Side-chain replacements in a minibinder against a cyclophilin-like protein

The target was a cyclophilin-like domain-containing protein, possibly just one domain of it. The site was a surface of strands and loops where aromatic side chains lay among acidic and small polar ones.

Target sequence: MSKKPILINRRALIAAGVATVLLPSLAKAQQGNEPAGQRRTDMKIRMTFGSQTMIATLYDNPSARDFYSMLPLDLTIEDFSSNEKIVHLPRKLTEEGSGPFENEQPYDLCYFKSWGNLALFCAPYEHTGLIRLGRFDEGYEALHIRGEFPVRIEPVR

Starting minibinder, 64 residues: LEELFQEFQRALKKAKNKAEAFAVYDEYMAIFQALKGTGYSAEEVDYYKDEARENVHRKATDFQ

This is the structural model for those sequences.
Amino acid sequence: MSKKPILINRRALIAAGVATVLLPSLAKAQQGNEPAGQRRTDMKIRMTFGSQTMIATLYDNPSARDFYSMLPLDLTIEDFSSNEKIVHLPRKLTEEGSGPFENEQPYDLCYFKSWGNLALFCAPYEHTGLIRLGRFDEGYEALHIRGEFPVRIEPVR
Amino acid sequence: LEELFQEFQRALKKAKNKAEAFAVYDEYMAIFQALKGTGYSAEEVDYYKDEARENVHRKATDFQ
């Protein structure tokens, strides 16, 4: 604090913020949204890096189908912050039919619209400019492994 | 929230590598998140969180 030229007003907000560890955003409200475009499909993918294998199931939405149509891919999986891995795609996906979604959980497979990357969450996250493409079913503990690796993404029959 | 975001931008500008940029990002994302439900609207907080993520992606290109 004193190392920054902070004029004012962090007192109550920061104290409240610190104290709110007990109150993560209300019980992940599940009301108000139809899960349109978030119905599971038989489109399964395998992501392999190092000795790790992860399996995800994609949702029935245009962005997920667009992503699936590009497979197989050999790309790079890398860290973004302490709680997420990303994979830059060779092009942007369609954003047709995208919109806000709820019930964000660790191990969701998302797409960040602004930079055209997959966003693979391994901790709680908030909805921020994302399209949820699917969700990991198996091997998602691998997302906690730090580093940058070649990654192969391919359909599972 | 604008003052807090400007503070974030100044801190991010000083980052010399990806690790420093991510540390700034993690710190300020936690602060923004903690402000939800304290009198700030979720929509306004989410706007600044989105902008912060965008800024960090852009900053990371400096280290490619």

All structures and binding effects here are model predictions, so experiments might show something different.

In the starting design, binder helix 2 ran along target residues E78 to S82, while helix 3 faced target F80, E84, F112 and W115. Target E126 lay near binder Q33, K36 and D46. Each mutant was made from the best design so far, called the reference, and compared with it.

R53->Y, in helix 3, was predicted to strengthen binding greatly. The arginine had rested against target F80 and F112 and formed a salt bridge with E84. Tyrosine kept both aromatic contacts, hydrogen-bonded to E84 and added packing against target E84 and H127. Its ring probably suited the aromatic surroundings while its hydroxyl still gave the acid a partner. The pose shifted, bringing binder E54 against target F112 and binder E43 against target N9, and taking binder Y25 off F80. This mutant became the reference.

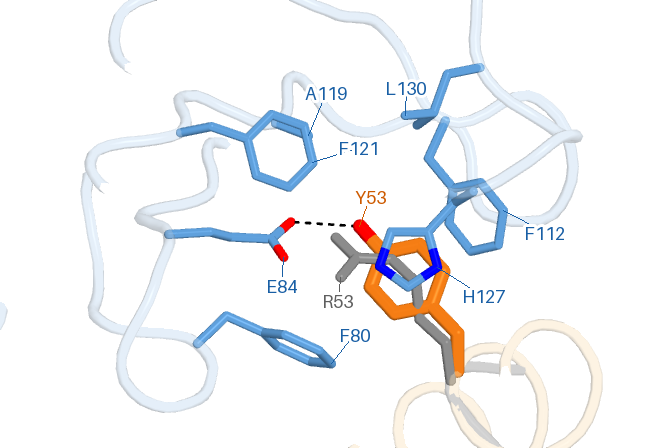
R53->Y with the old binder laid onto the new pose, showing the old side chain in gray, the new one in orange and target residues, including F80, E84, F112 and H127, in blue. The close-ups each come from a single predicted structure, whose polar contacts are dashed; the text goes by what most predictions agree on, which may be fewer bonds.

D50->N, also in helix 3, was predicted to weaken binding. Aspartate had hydrogen-bonded to both the backbone and side chain of target T128. Asparagine kept those bonds in a shifted pose and also touched target H127, although binder E43 left target N9. The local contacts did not explain the loss, but the missing negative charge may have mattered.

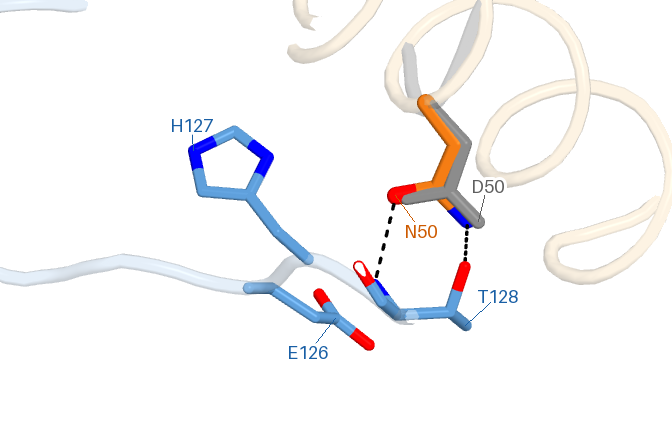
D50->N near target E126, H127 and T128, with the old binder laid onto the new pose.

With Y25->H in helix 2, predicted binding weakened. Tyrosine had lain against target S81, and histidine made a hydrogen bond to it instead. Elsewhere, binder F22 reached target D79 and binder E54 lost target F112. The new polar contact apparently did not make up for the packing of the larger ring.

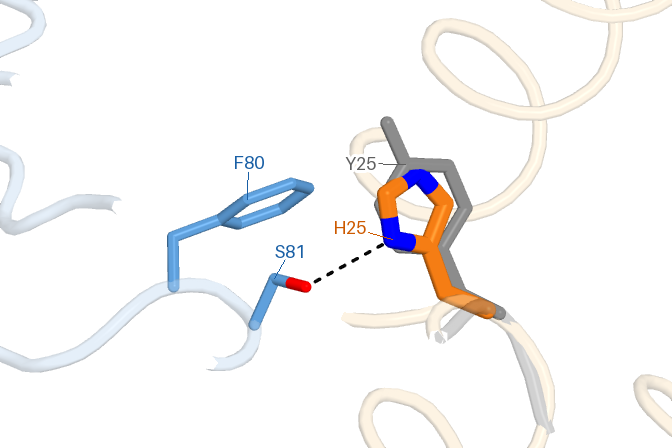
Y25->H near target F80 and S81, with the old binder laid onto the new pose.

D50->T was predicted to weaken binding sharply. Threonine still touched target T128 and bonded to its backbone, but the bond to its side chain disappeared, as did binder E43's contact with target N9. Like asparagine, threonine lacks the charge, and the missing bond or the poor fit of a beta-branched residue in a helix may have added to the cost.

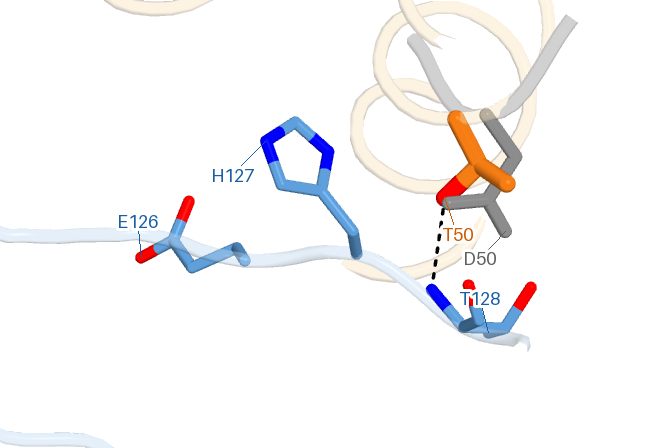
D50->T beside target E126, H127 and T128.

R58->G, toward the end of helix 3, left predicted binding about the same. Arginine had leaned on target W115, which glycine only grazed. The pose moved, binder D26 lost its packing with target S81 and its bond to the S82 backbone, and the E43 contact went again. Evidently the arginine was dispensable, but with no gain the reference kept it.

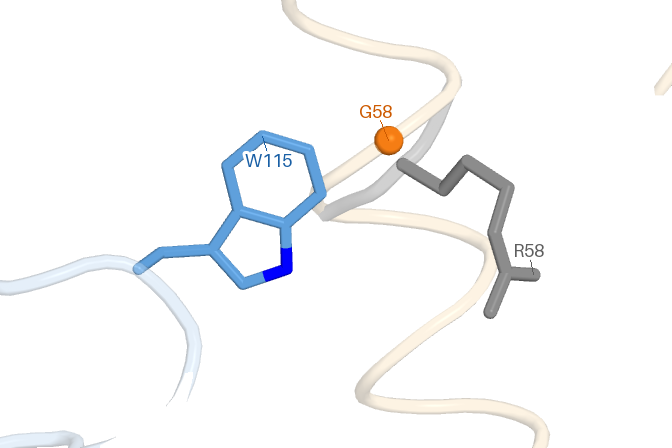
R58->G beside target W115.

The helix 3 replacement H57->L was predicted to weaken binding. Histidine had sat among target F80, F112 and W115, and leucine touched all of these plus N117. The binder shifted, gaining contacts that included a salt bridge from its K18 to target E148, while its D26 loosened from target S81 and S82. A flat ring may fit this aromatic cluster better than a branched aliphatic group, although the rearrangement made the cause uncertain.

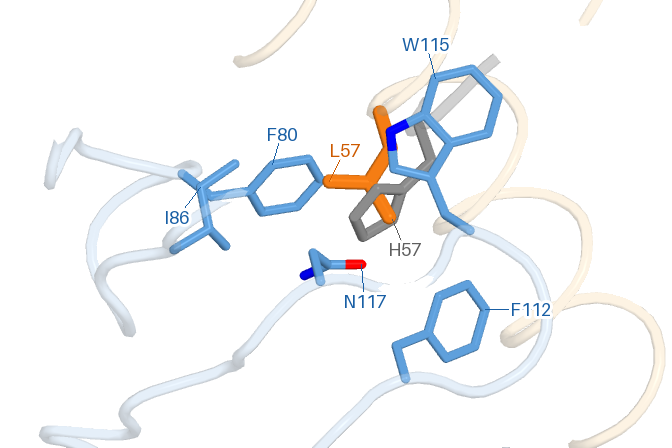
H57->L among target F80, I86, F112, W115 and N117.

Weaker binding was predicted for F22->N in helix 2. Phenylalanine had covered target F80 and S81. In a shifted pose, asparagine stayed against F80 and hydrogen-bonded to the backbone of target D79 and F80, but no longer reached S81. An amide must shed water to make such bonds, so they may have been worth less than burying the ring.

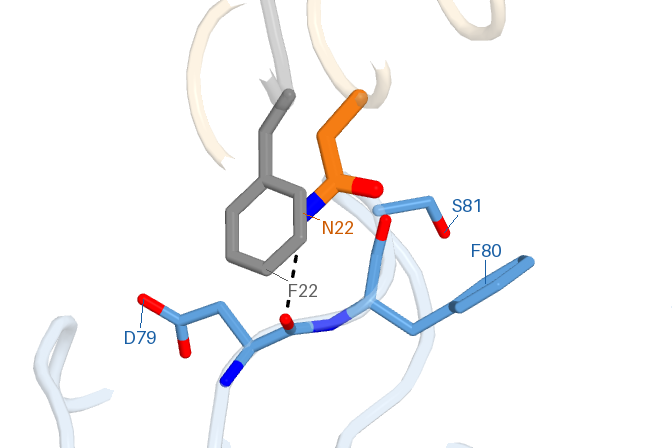
F22->N beside target D79, F80 and S81.

E54->R, a charge reversal in helix 3, was predicted to weaken binding. Glutamate had lain against target F112 and hydrogen-bonded to S114 and W115. The pose changed, and arginine retained only the S114 bond. A carboxylate can accept a hydrogen bond from a donor such as the tryptophan NH, whereas an arginine side chain cannot, which plausibly accounted for the difference.

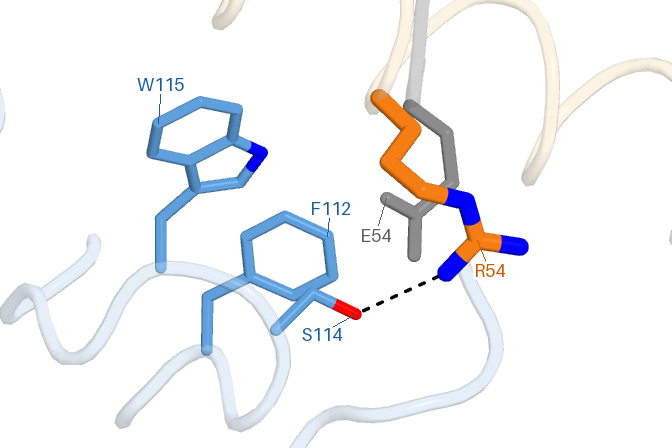
E54->R beside target F112, S114 and W115.

Y53->A was predicted to weaken binding severely. The mutant could not be placed reliably on the target, so its contacts were unknown. A methyl group could hardly fill the space tyrosine had occupied between target F80, F112 and H127, and it had no way to hydrogen-bond to E84.

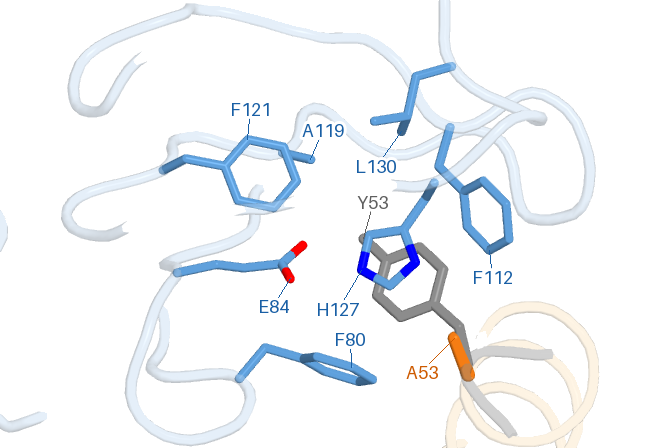
Y53->A laid onto the earlier pose, with target residues including F80, E84, F112 and H127.

For D50->S, the prediction was weaker binding. Serine reproduced the aspartate's packing and hydrogen bonds with target T128, though the pose shifted and binder E43 left target N9. Asparagine, threonine and serine had now all fallen short, which suggested a role for the carboxylate itself. It had no salt-bridge partner, but a charged acceptor may have made better hydrogen bonds.

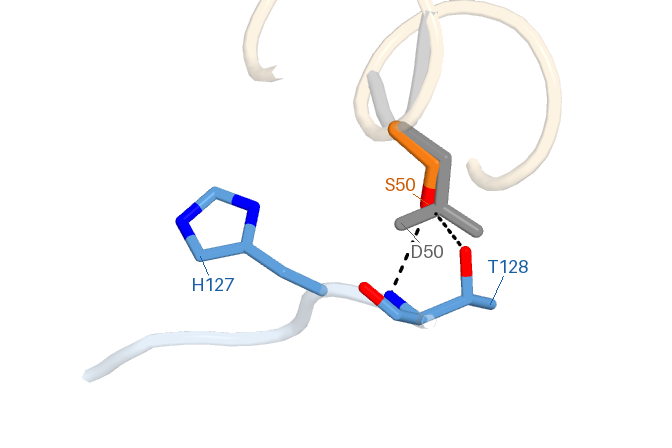
D50->S near target H127 and T128, with the old binder laid onto the new pose.

Y53->T brought a large drop in predicted binding. No trustworthy arrangement of the complex emerged. Threonine carries a hydroxyl as tyrosine does, but presumably held it too close to the backbone to reach target E84, and it offered no ring to the surrounding aromatics.

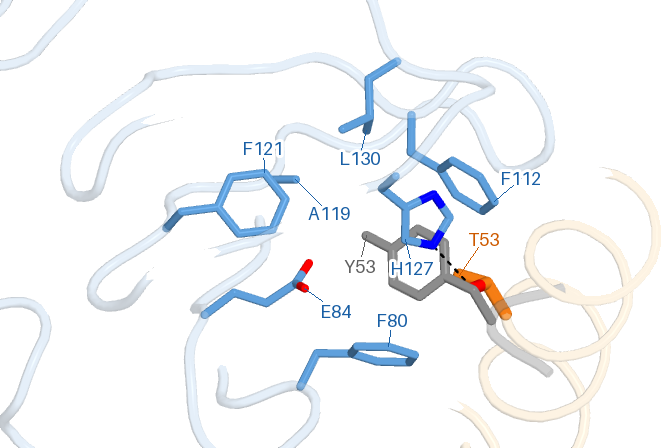
Y53->T with target residues including F80, E84, F112 and H127.

K49->S in helix 3 made little difference to predicted binding. Lysine had only brushed target E126 and H127, and serine stayed in marginal contact with H127, so there seemed to be little to lose. Binder E43 parted from target N9 here too, suggesting that this contact did not explain the earlier losses.

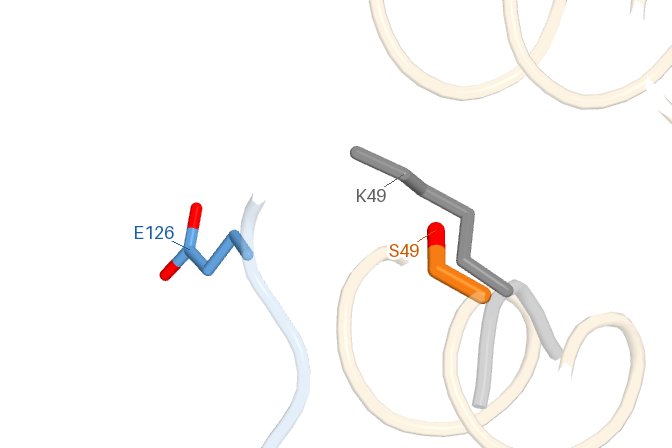
K49->S beside target E126.

Predicted binding was essentially unchanged by E51->D. Neither acid made a lasting contact with the target from this helix 3 position. Although it was next to the sensitive binder residue D50, shortening it while keeping the charge apparently disturbed nothing important.

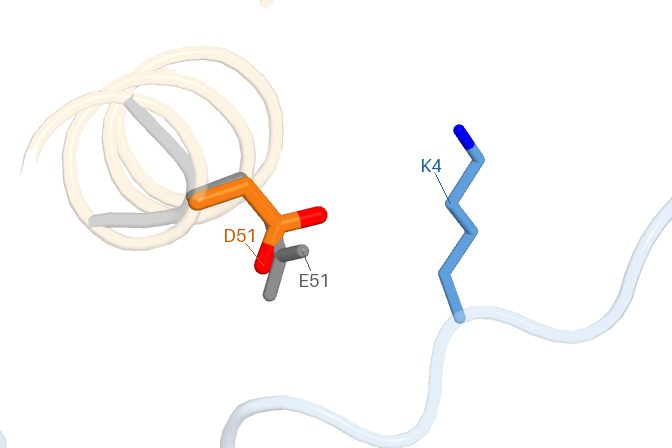
E51->D shown with target K4.

Y53->H was predicted to weaken binding substantially. Histidine still met target F80 and F112, but lost the packing against E84 and H127 and the hydrogen bond to E84. As the pose shifted, binder E54 also came away from target F112. Taken with the other replacements here, this suggested that a ring alone was insufficient, and that tyrosine's length and polar tip mattered too.

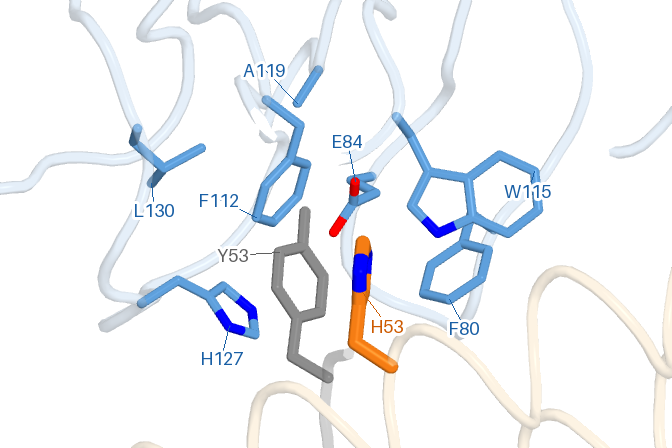
Y53->H with target residues including F80, E84, F112, W115 and H127.

In helix 2, D26->H was predicted to weaken binding greatly. Aspartate had nestled against target S81, hydrogen-bonding to it and to the backbone of S82. The mutant gave no dependable pose to inspect. A compact carboxylate suits hydroxyl and backbone donors, and the bulkier, mostly neutral ring may not have fitted against this serine loop.

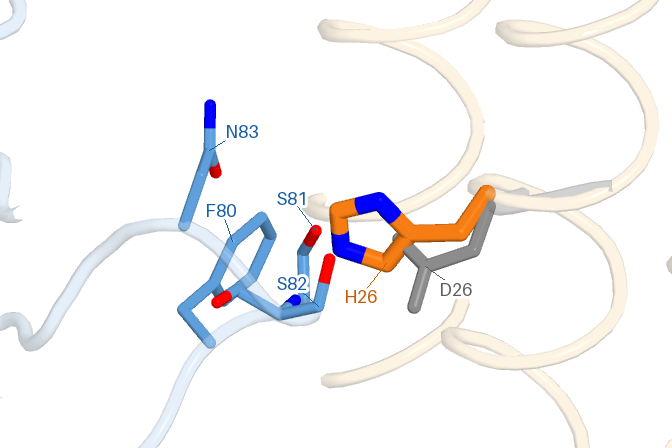
D26->H laid onto the earlier pose, near target F80, S81, S82 and N83.

K36->R, in the loop between helices 2 and 3, was predicted to leave binding much as it was. Both side chains formed a salt bridge with target E126, despite a shift in pose. Either positive group seemed adequate, and lysine stayed in the reference.

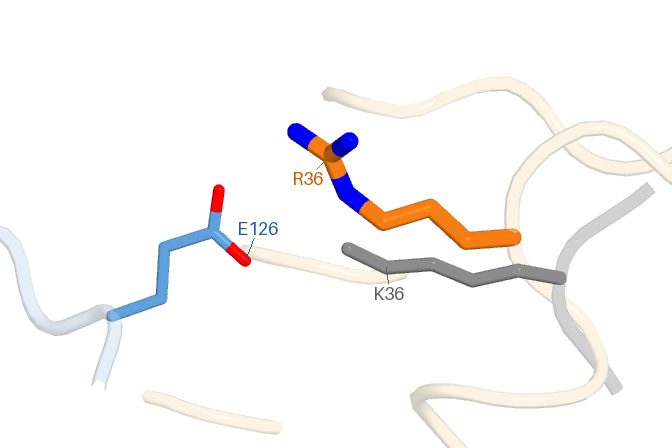
K36->R beside target E126.

Far weaker binding was predicted for Y53->P. The binder's placement was too uncertain to assign contacts. Proline could supply neither tyrosine's aromatic surface nor its bond to target E84, and with no backbone NH it may also have distorted helix 3.

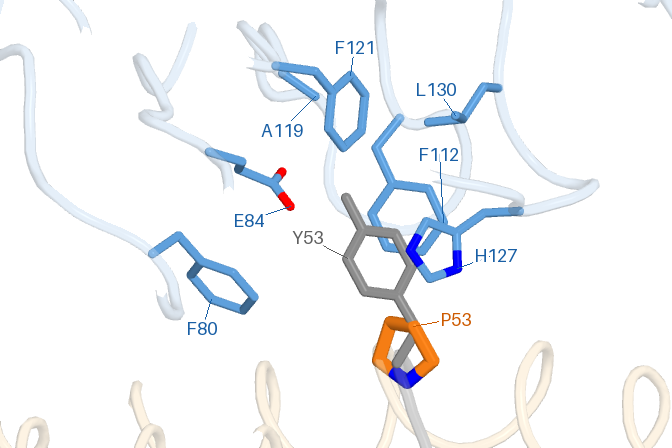
Y53->P laid onto the earlier pose, with target residues including F80, E84, F112 and H127.

D46->N, early in helix 3, was predicted to strengthen binding. Aspartate had held a negative charge close to target E126. In a shifted pose, asparagine hydrogen-bonded to that glutamate, probably turning a repulsion into an attraction with almost no change in size. The gain came despite the loss of binder E43's contact with target N9. This mutant, which also carried Y53, became the reference.

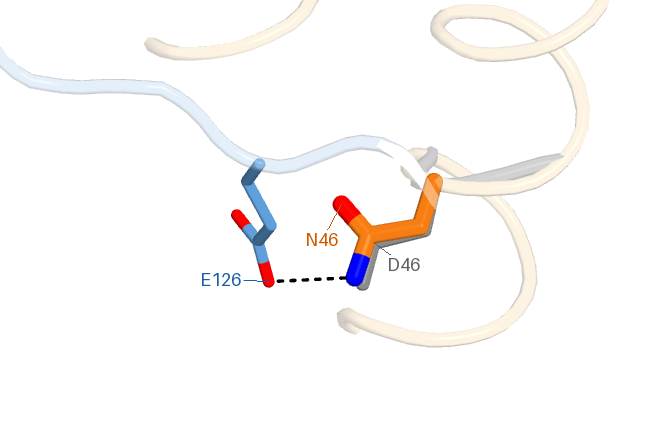
D46->N near target E126, with the old binder laid onto the new pose.

E27->Y in helix 2 had no appreciable effect on predicted binding. Glutamate had touched I14 in a target helix, while tyrosine found no consistent partner. That contact seemed to contribute little, and the replacement was not carried forward.

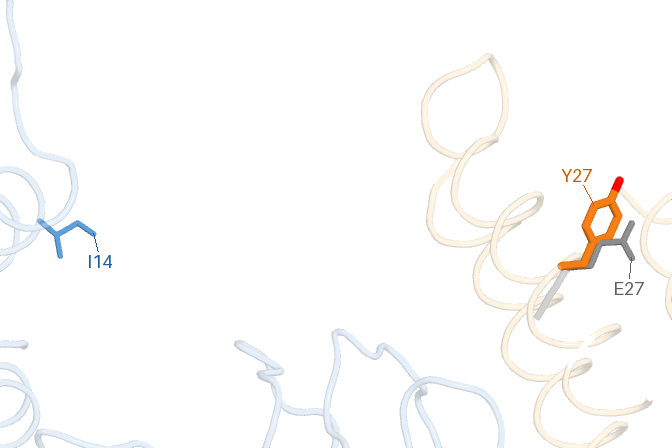
E27->Y shown with target I14.

The best design overall was R53->Y + D46->N. It was predicted to bind far more strongly than the starting design, and its interface was modelled with confidence.

Final sequence: LEELFQEFQRALKKAKNKAEAFAVYDEYMAIFQALKGTGYSAEEVNYYKDEAYENVHRKATDFQ

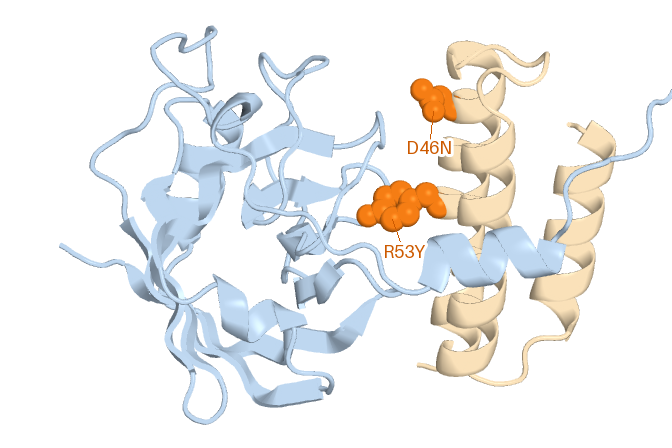
The whole final complex, with the target in pale blue, the binder in pale orange and the side chains from R53->Y + D46->N as orange spheres.

For a binder to this target, the predictions favored rings against the aromatic patch of F80, F112 and W115. The clearest preference was for tyrosine at binder position 53, where it combined aromatic packing with a hydrogen bond to target E84. Arginine, histidine, alanine, threonine and proline all fared much worse. Binder H57 was preferred to leucine, and along target F80 and S81, binder F22 and Y25 were preferred to smaller residues that made new hydrogen bonds.

Around that patch, the predictions favored carboxylates facing the target's polar loops: binder D26 at S81, D50 at T128, and E54 at S114 and W115. Target E126 called for a neutral donor or a positive charge, and in the final model it had a hydrogen bond from binder N46 and salt bridges from K36 and K49. Binder positions 27, 36, 49, 51 and 58 each tolerated the one replacement tried, though position 49 was tested before its salt bridge appeared. The things to avoid, on these predictions, were an acid beside target E126, a smaller residue at binder position 53, and giving up well-placed rings or carboxylates merely because the substitute could still hydrogen-bond.